The starting design is an antibody Fv that sits against a mostly helical patch of an Spx/MgsR family transcriptional regulator from Eubacteriales. All structures and effects described here are computed predictions, plausible but not confirmed by experiment.

Target sequence: MNIQIFGGGKNFDVKKAERYFKERRIPVQRVDLFEKGLSKGELRAVCRALGSAEALVDTAAKAKETVIWFQHTAEEDREAFLLEHPEILRQPIVRNGAQATVGYQPEVWKNWA

Starting design: VH: QVQLQESGPGLVKPSETLSLTCTVSGFSSQIPFLHWVRQAPGKGLEWLGVIFTSGYTSYNTPFTSRLTISVDTSKNQFSLKLSSVTAADTAVYYCARLDFSRRMHWGQGTLVTVSS VL: EIVLTQSPDFQSVTPKEKVTITCRASQSVRNFLHWYQQKPDQSPKLLIKHASTLQSGIPSRFSGSGSGTDFTLTINSLEAEDAATYYCQQDLHWSLTFGQGTKLEIK

Predicted complex (target, then binder):
């Protein structure tokens, strides 16, 4: 397993995800969305695993204007938009190679190899 | 290439409504959103508001009571109406598109003078 | 909501000298800060985007630096054609804001 957890340090579900893997003695690369963030390659991999860039968007984010801006962004530009606007991403984003989830998803993670 | 052209009366009387149209043409016939910006003579640039083709708008706070921005998606035409104008509203009015690479594409601007 | 404050408002400059213009944001705009040049009766012209990326066709004497809240536009060895008004602009959000402008004149 090669686990990356993307999120903000104050997010409760990010902390829960860290705890889930720690309790199971699974090493995790923890990446702050608002510092280092996702690379272009990492974001593409997550979008492929989830089926769309829209799947990563928190439509209830505080930056409501930025969510609307994303919704009016052409499909081919949406990944690049999310790289520049991590404030509208759902958290946590948890990646295991070609697999990914958004939110706290222990039922999915328990089946990962 | 997207091209933007402002049009409307160059002279408006005080207390009346300033009305402008921005016609969008060129490569992409559909612009998802458009900004209006103005510049009073000898003054700085002032953002007025934005409209999406869906009709969603957001206005700069000082203008919320007087400003209406609208779109006719069938014509790719955007309109600005500013009610109850005074001499302080004399300005060059620009429509502008902010593209995804963060370059602002400006129209040529149209001077509107508010005078009796 | 995001206020951009430029300094100075006005500067009279001798040709060949270095000019520095600053822009301070009331809150972080990260690198979503852009510099425009405007000459009389013209639309604004983009010089630098994302704080430091020089645009095609802009002379190499222009440069930009900074991130977050503090930004600088530099003109090394000023030319007569650089007499213009300069604006910083942010687009972290679509509610765009502009600095008040810095007018440069040639002595």
């Amino acid at each position: 397993m090669n686990i990356q957890i993307f999120g903000g340090g104050k997010n409760f579900d990010v902390k829960k995800a860290e705890r889930y893997f720690k309790e199971r003695r699974i090493p995790v690369q923890r990446v702050d969305l608002f510092e280092k963030g996702l690379s272009k390659g990492e974001l593409r991999a997550v979008c492929r695993a989830l089926g769309s860039a829209e799947a990563l968007v928190d439509t209830a984010a505080k930056a409501k204007e930025t969510v609307i801006w994303f919704q009016h962004t052409a499909e081919e530009d949406r990944e690049a938009f999310l790289l520049e606007h991590p404030e509208i991403l759902r958290q946590p984003i948890v990646r295991n190679g070609a697999q990914a989830t958004v939110g706290y998803q222990p039922e999915v993670w328990k089946n990962w190899a | 290439q997207v091209q933007l052209q402002e049009s409307g009366p160059g002279l408006v009387k005080p207390s009346e409504t300033l009305s402008l149209t921005c016609t969008v043409s060129g490569f992409s016939s559909q612009i998802p959103f458009l900004h209006w910006v103005r510049q009073a003579p000898g003054k700085g640039l002032e953002w007025l508001g934005v409209i999406f083709t869906s009709g969603y708008t957001s206005y700069n706070t000082p203008f919320t009571s007087r400003l209406t921005i609208s779109v006719d998606t069938s014509k790719n035409q955007f309109s600005l109406k500013l009610s109850s104008v005074t001499a302080a509203d004399t300005a060059v009015y620009y429509c502008a598109r902010l593209d995804f690479s963060r370059r602002m594409h400006w129209g040529q601007g149209t001077l509107v003078t508010v005078s009796s | 909501e995001i206020v951009l404050t430029q300094s100075p408002d006005f500067q009279s400059v001798t040709p060949k000298e270095k000019v520095t213009i600053t822009c301070r944001a009331s809150q972080s705009v990260r690198n979503f800060l852009h510099w425009y040049q405007q000459k009389p009766d013209q639309s604004p012209k983009l010089l630098i985007k994302h704080a430091s990326t020089l645009q095609s066709g802009i002379p190499s004497r222009f440069s930009g630096s900074g991130s977050g809240t503090d930004f600088t536009l530099t003109i090394n060895s000023l030319e007569a054609e650089d007499a213009a008004t300069y604006y910083c602009q942010q687009d972290l959000h679509w509610s765009l804001t502009f600095g008040q402008g810095t007018k440069l004149e040639i002595k």

Binder residues carry a VH or VL label and are numbered sequentially along each chain; unlabelled residues belong to the target.

On the target, Trp69 is surrounded by VH Phe33, VH Leu98, VH Arg102 and VL Trp94. Neighbouring Ile68 meets VH Tyr56, VL Trp94 and VH Phe52, which also rests against His72. Glu65 accepts hydrogen bonds from VH Ser58 and VL Trp94. In CDR-H3, VH Phe100 lies across Thr73, Asp77, Ala80 and Phe81, while VH Arg102 forms a salt bridge with Glu84 and a hydrogen bond with His85. From CDR-L1, VL Phe32 leans on Glu84 and VL Arg30 hydrogen-bonds to its backbone.

## Mutant 1: VH S58R

VH S58R is predicted to destabilize the complex severely relative to the starting design, which remains the running best. This CDR-H2 serine hydrogen-bonds to Glu65. Arginine could in principle pair with that carboxylate, but the mutant cannot be placed reliably on the target. The long side chain may not fit where a small hydroxyl does.

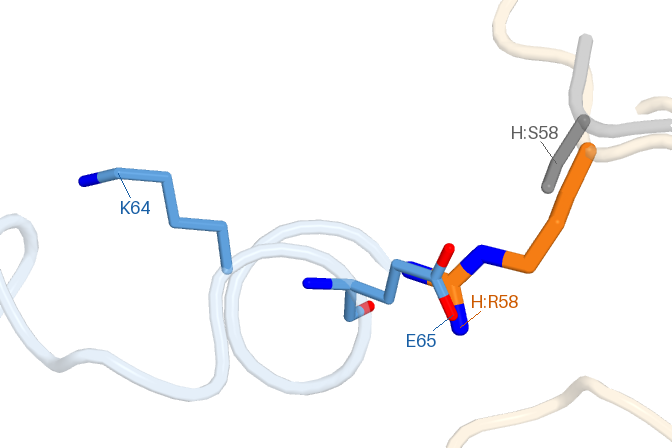
VH S58R near Lys64 and Glu65, overlaid on the earlier pose, with the old side chain in gray, the new one in orange and target residues in blue. These views use one predicted model apiece and draw its polar contacts as dashes; the discussion ignores those that don't recur across predictions.

## Mutant 2: VH F33M + VH F100L + VL H93T

With VH F33M + VH F100L + VL H93T, predicted affinity increases, and this becomes the running best. VH Met33 in CDR-H1 keeps the contact with Trp69 using a more flexible side chain. VH Leu100 covers less than the phenylalanine, retaining only Asp77. In CDR-L3, VL Thr93 settles against Glu65, whereas the histidine only grazes Thr66 and Trp69. VH Ser54 also gains a hydrogen bond to His72. Because the mutations arrive together, none can be credited individually.

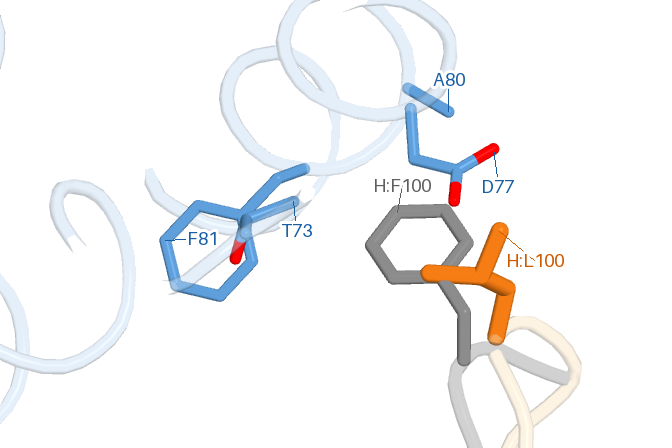
VH F100L with Thr73, Asp77, Ala80 and Phe81.

## Mutant 3: VH S54T

VH S54T leaves computed binding about the same and is not carried forward. Threonine preserves the hydrogen bond from CDR-H2 to His72 and, with its extra methyl group, adds packing there. VH Arg102 also comes to rest against His85, and VL His50 gains a hydrogen bond to Glu84. These added contacts bring no clear benefit.

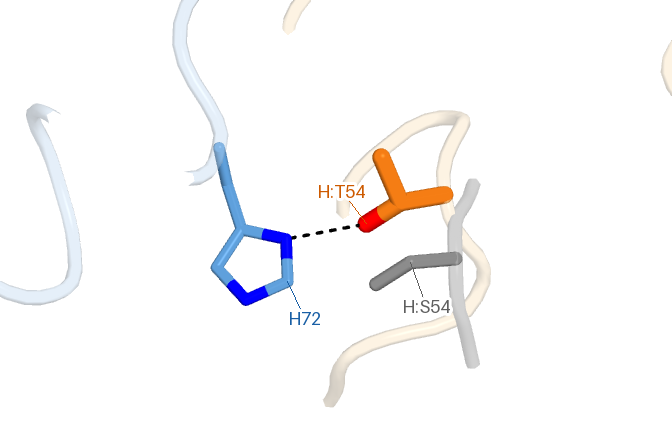
VH S54T beside His72.

## Mutant 4: VL T93S

The VL T93S mutant ranks far lower than the running best, so the threonine stays. Serine gives up the packing against Glu65 and merely brushes Trp69. Next door, VL Trp94 loses its hydrogen bond to Glu65 and its contact with Ile68. Since serine keeps the hydroxyl, the missing methyl group is the likely cause: a branched side chain may help hold CDR-L3 in shape.

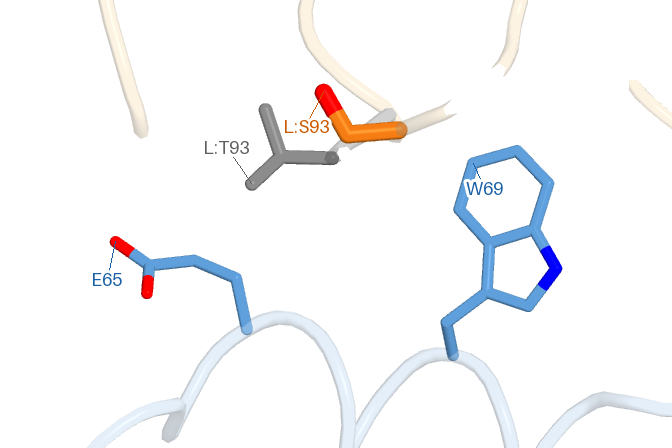
VL T93S with Glu65 and Trp69.

## Mutant 5: VL S95L

VL S95L is predicted to impair binding and is dropped. This CDR-L3 serine hydrogen-bonds to Glu65 through its backbone and its hydroxyl, while leucine makes no lasting target contact. The binder shifts, losing the VL Trp94 hydrogen bond to Glu65 and the VH Arg102 salt bridge with Glu84. A larger, nonpolar group probably suits the space beside Glu65 poorly.

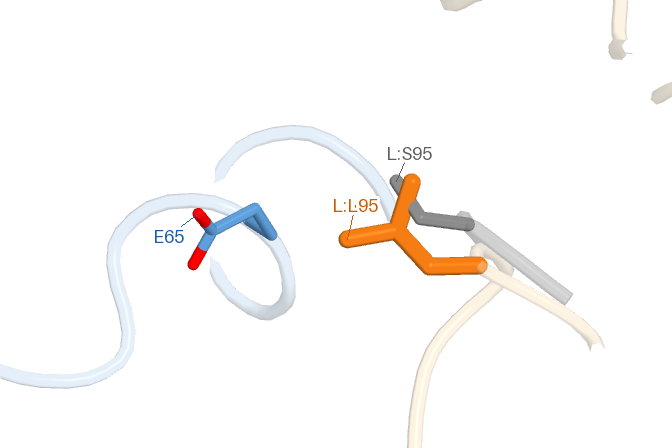
VL S95L beside Glu65.

## Mutant 6: VH S54Y

Computed binding goes down with VH S54Y, and the running best keeps its serine. The hydrogen bond to His72 gives way to a glancing contact. Serine and threonine both make that bond with a hydroxyl close to the backbone, so tyrosine probably holds its own too far out.

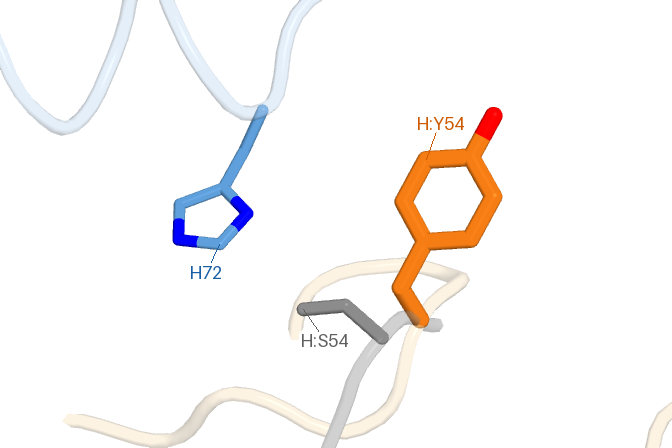
VH S54Y next to His72.

## Mutant 7: VH M33V + VH F52I + VL S95Y

The combination VH M33V + VH F52I + VL S95Y ranks far lower and is discarded. In the running best, VH Met33 touches Trp69, VH Phe52 spans Trp69 and His72, and VL Ser95 hydrogen-bonds to Glu65. The mutant has no dependable placement. Shorter side chains around Trp69 and a bulky ring near Glu65 could each contribute, but their effects cannot be separated.

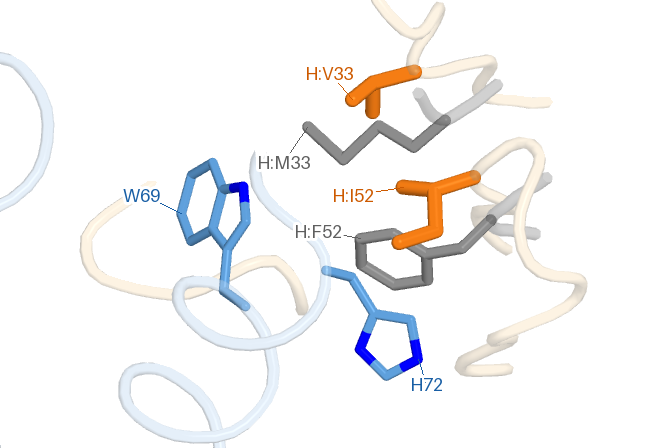
VH F52I + VH M33V with Trp69 and His72, the mutant overlaid on the earlier pose.

## Mutant 8: VL R30W

Predicted affinity decreases sharply with VL R30W, leaving the running best unchanged. The arginine hydrogen-bonds to the Glu84 backbone and, in this design, forms a salt bridge with Glu87. With tryptophan, the model finds no convincing arrangement of the complex. A rigid, neutral ring is presumably a poor substitute for a flexible cation at this acidic edge.

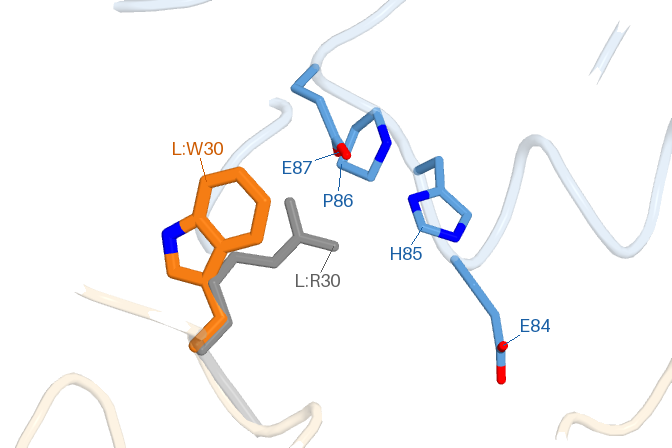
VL R30W overlaid on the earlier pose, with Glu84, His85, Pro86 and Glu87.

## Mutant 9: VL F32M + VL L92A + VL S95Y

Together, VL F32M + VL L92A + VL S95Y are predicted to destabilize the complex greatly, and none is kept. They replace the VL Phe32 ring against Glu84 and His85, trim VL Leu92 where it skims Thr66, Trp69, His85 and Glu87, and remove the serine that bonds to Glu65. The new contacts are too uncertain to describe. Every mutant with a large residue in place of VL Ser95 has fared poorly, which makes the tyrosine a suspect without isolating it.

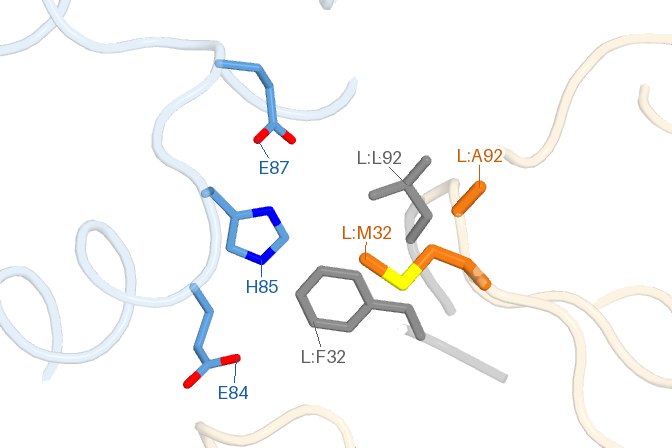
VL F32M + VL L92A with Glu84, His85 and Glu87.

## Mutant 10: VH R102T

VH R102T is predicted to improve binding and joins the running best. The arginine's salt bridge with Glu84 and hydrogen bond to His85 disappear, and threonine has no persistent contact of its own. However, VH Arg103 takes over the salt bridge, and VH Leu100 moves from Asp77 to Ala80 and Phe81, more natural partners for a hydrocarbon. The gain plausibly comes from this rearrangement of CDR-H3.

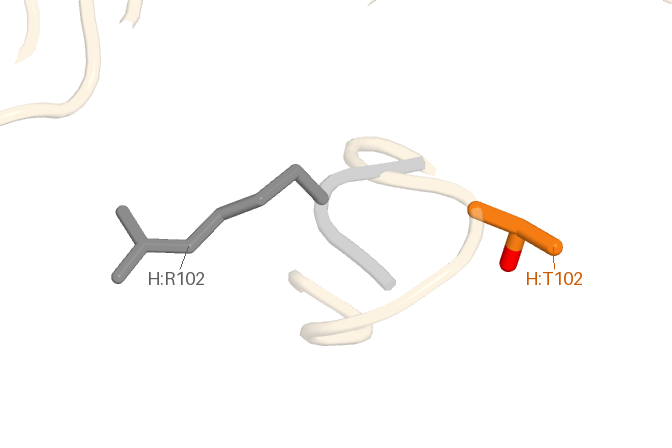
VH R102T, with the old binder overlaid on the new pose and no target residue near enough to be drawn.

## Mutant 11: VH R103F

With VH R103F, computed binding goes down steeply, so the arginine is retained. Phenylalanine cannot replace the salt bridge with Glu84, and no trustworthy pose emerges. With VH Arg102 already gone, CDR-H3 appears to depend on its remaining positive charge.

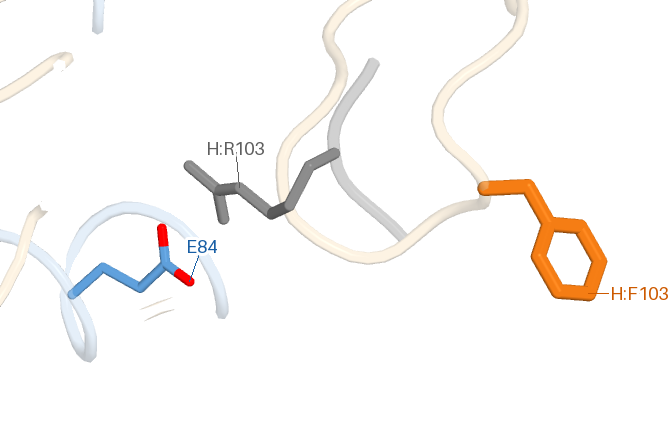
VH R103F near Glu84, the mutant overlaid on the earlier pose.

## Mutant 12: VL F32L

The VL F32L mutant ranks higher and becomes the running best. Phenylalanine lies against Glu84 and His85, while leucine keeps only Glu84. A smaller aliphatic group may fit this part of CDR-L1 more comfortably, but the contacts alone do not explain the gain.

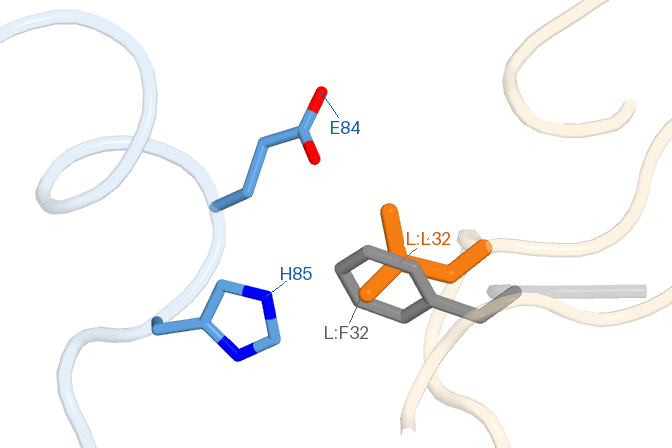
VL F32L with Glu84 and His85.

## Mutant 13: VH R103I

VH R103I is predicted to impair binding severely and is not adopted. The salt bridge with Glu84 is lost, isoleucine finds no stable partner, and VH Leu100 loses touch with Ala80. The arginine may therefore help position the loop as well as supply charge.

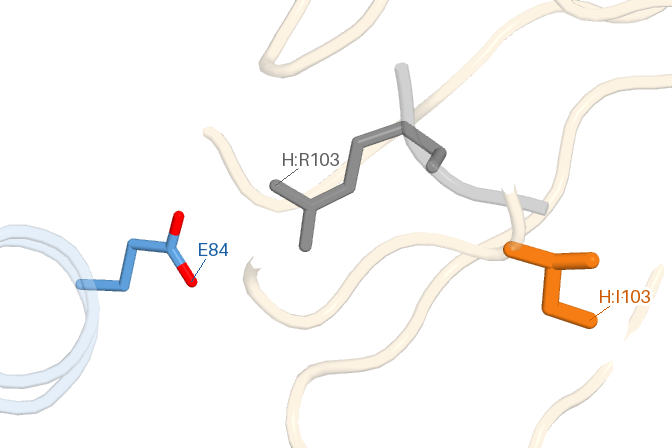
VH R103I beside Glu84.

## Mutant 14: VH M33V + VL N31S + VL W94Y

Predicted affinity is essentially unchanged by VH M33V + VL N31S + VL W94Y, and the running best stands. The shorter VH Val33 no longer reaches Trp69, and neither residue at VL position 31 engages the target steadily. VL Tyr94 covers Glu65, Ile68 and Trp69 as the tryptophan does. Meanwhile, Glu65 gains packing and a hydrogen bond from VL Thr93, plus a backbone hydrogen bond from VL Ser95. These gains may offset the loss at Trp69.

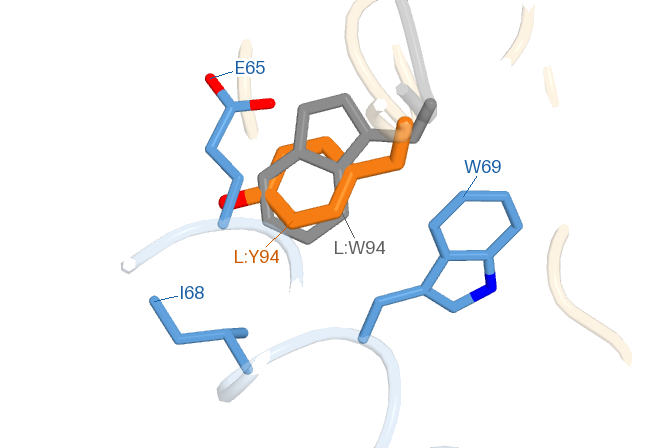
VL W94Y with Glu65, Ile68 and Trp69.

## Mutant 15: VL R30I

VL R30I ranks far lower, and the arginine stays. Isoleucine only brushes Glu87, replacing neither the salt bridge there nor the hydrogen bond to the Glu84 backbone. Aromatic and aliphatic replacements both do badly, which points to a need for arginine's charge and reach.

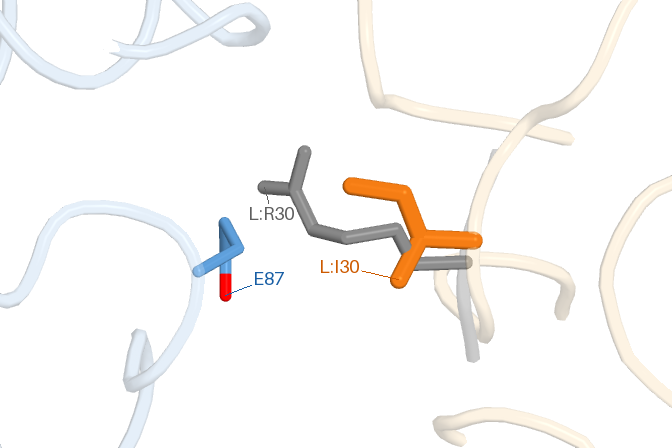
VL R30I near Glu87, with the old binder overlaid on the new pose.

## Mutant 16: VH R103N

Predicted affinity decreases greatly with VH R103N, which is set aside. Asparagine makes no sustained contact in place of the Glu84 salt bridge, and VH Leu98 comes away from Trp69. A neutral polar residue thus fares poorly, as the hydrophobic ones do, suggesting that this position needs a long, positively charged side chain.

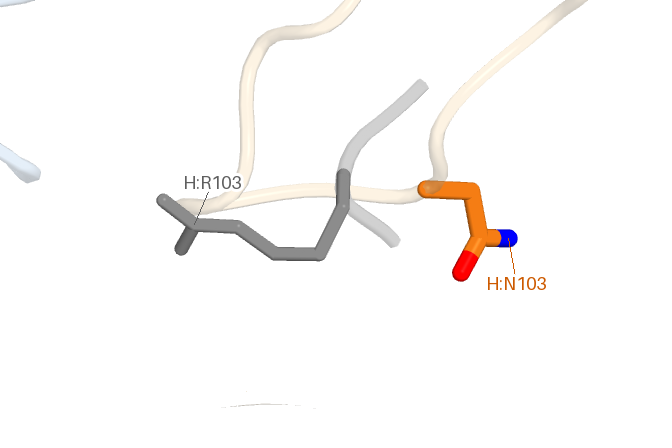
VH R103N, with the old binder overlaid on the new pose and no target residue close enough to show.

## Mutant 17: VH F52M

VH F52M ranks about level with the running best, which keeps its phenylalanine. The ring contacts Trp69 and His72, whereas methionine holds only His72. This CDR-H2 position seems to tolerate a nonaromatic hydrophobic residue that still reaches the histidine.

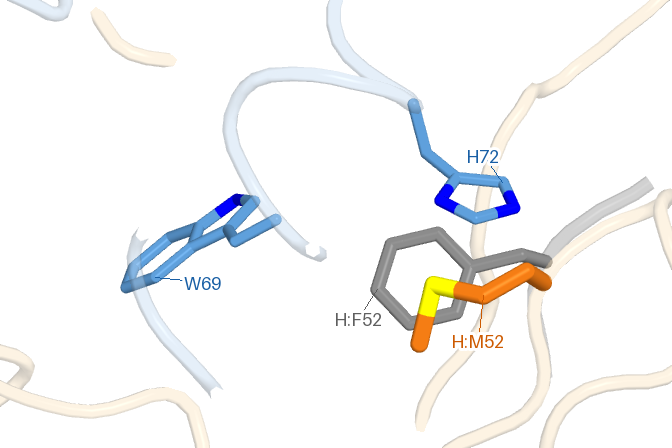
VH F52M with Trp69 and His72.

## Mutant 18: VH F52G + VL H50Y + VL T93E

For VH F52G + VL H50Y + VL T93E, computed binding goes down sharply, and all are discarded. Glycine removes the side chain lying against Trp69 and His72, and tyrosine replaces the CDR-L2 histidine that hydrogen-bonds to Glu84. VL Thr93, by now only lightly touching Trp69, becomes an acid that may repel nearby Glu65. The mutant cannot be positioned with confidence, and any of these mutations could be responsible.

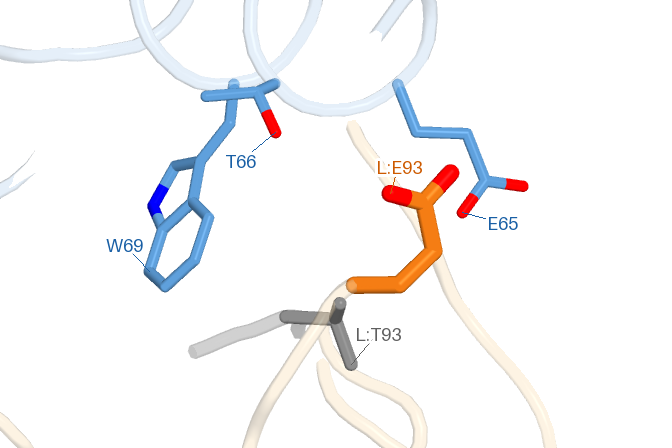
VL T93E overlaid on the earlier pose, with Glu65, Thr66 and Trp69.

## The final design and what the target wants

The best design overall is mutant 12, which ranks far higher than the start and has a confidently predicted interface. It carries VH F33M + VH F100L + VH R102T + VL F32L + VL H93T.

Final design: VH: QVQLQESGPGLVKPSETLSLTCTVSGFSSQIPMLHWVRQAPGKGLEWLGVIFTSGYTSYNTPFTSRLTISVDTSKNQFSLKLSSVTAADTAVYYCARLDLSTRMHWGQGTLVTVSS VL: EIVLTQSPDFQSVTPKEKVTITCRASQSVRNLLHWYQQKPDQSPKLLIKHASTLQSGIPSRFSGSGSGTDFTLTINSLEAEDAATYYCQQDLTWSLTFGQGTKLEIK

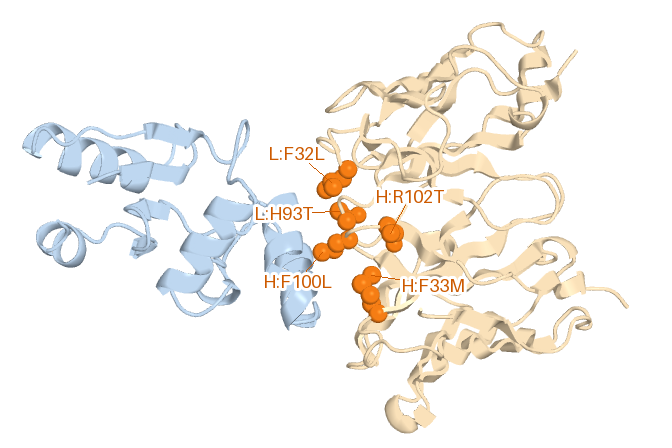
The whole final complex, with the target in pale blue, the binder in pale orange and side chains that differ from the start as orange spheres.

The predictions most clearly favor long, positive side chains facing the target's acidic edge: VH Arg103 at Glu84, and VL Arg30 at Glu87 and the Glu84 backbone. VL His50 adds a hydrogen bond to Glu84, and leucine is preferred to phenylalanine at VL position 32. Placement seems to matter more than total charge, since threonine is favored over arginine at VH position 102.

Around Trp69, the models favor hydrophobic cover from VH Met33, VH Phe52, VH Leu98 and VL Trp94, with VH Leu100 against Ala80 and Phe81. There is some latitude here: methionine is tolerated at VH position 52, as is tyrosine at VL position 94 in the combination tried. Small hydroxyl residues suit the margins, with serine or threonine at VH position 54 for His72. VL Thr93 and VL Ser95 are also favored near Glu65, although neither holds a firm contact in the final model.

The predictions argue against neutral replacements for VH Arg103 or VL Arg30, against shrinking VL Thr93 to serine, and against bulky side chains in place of VH Ser54, VH Ser58 or VL Ser95.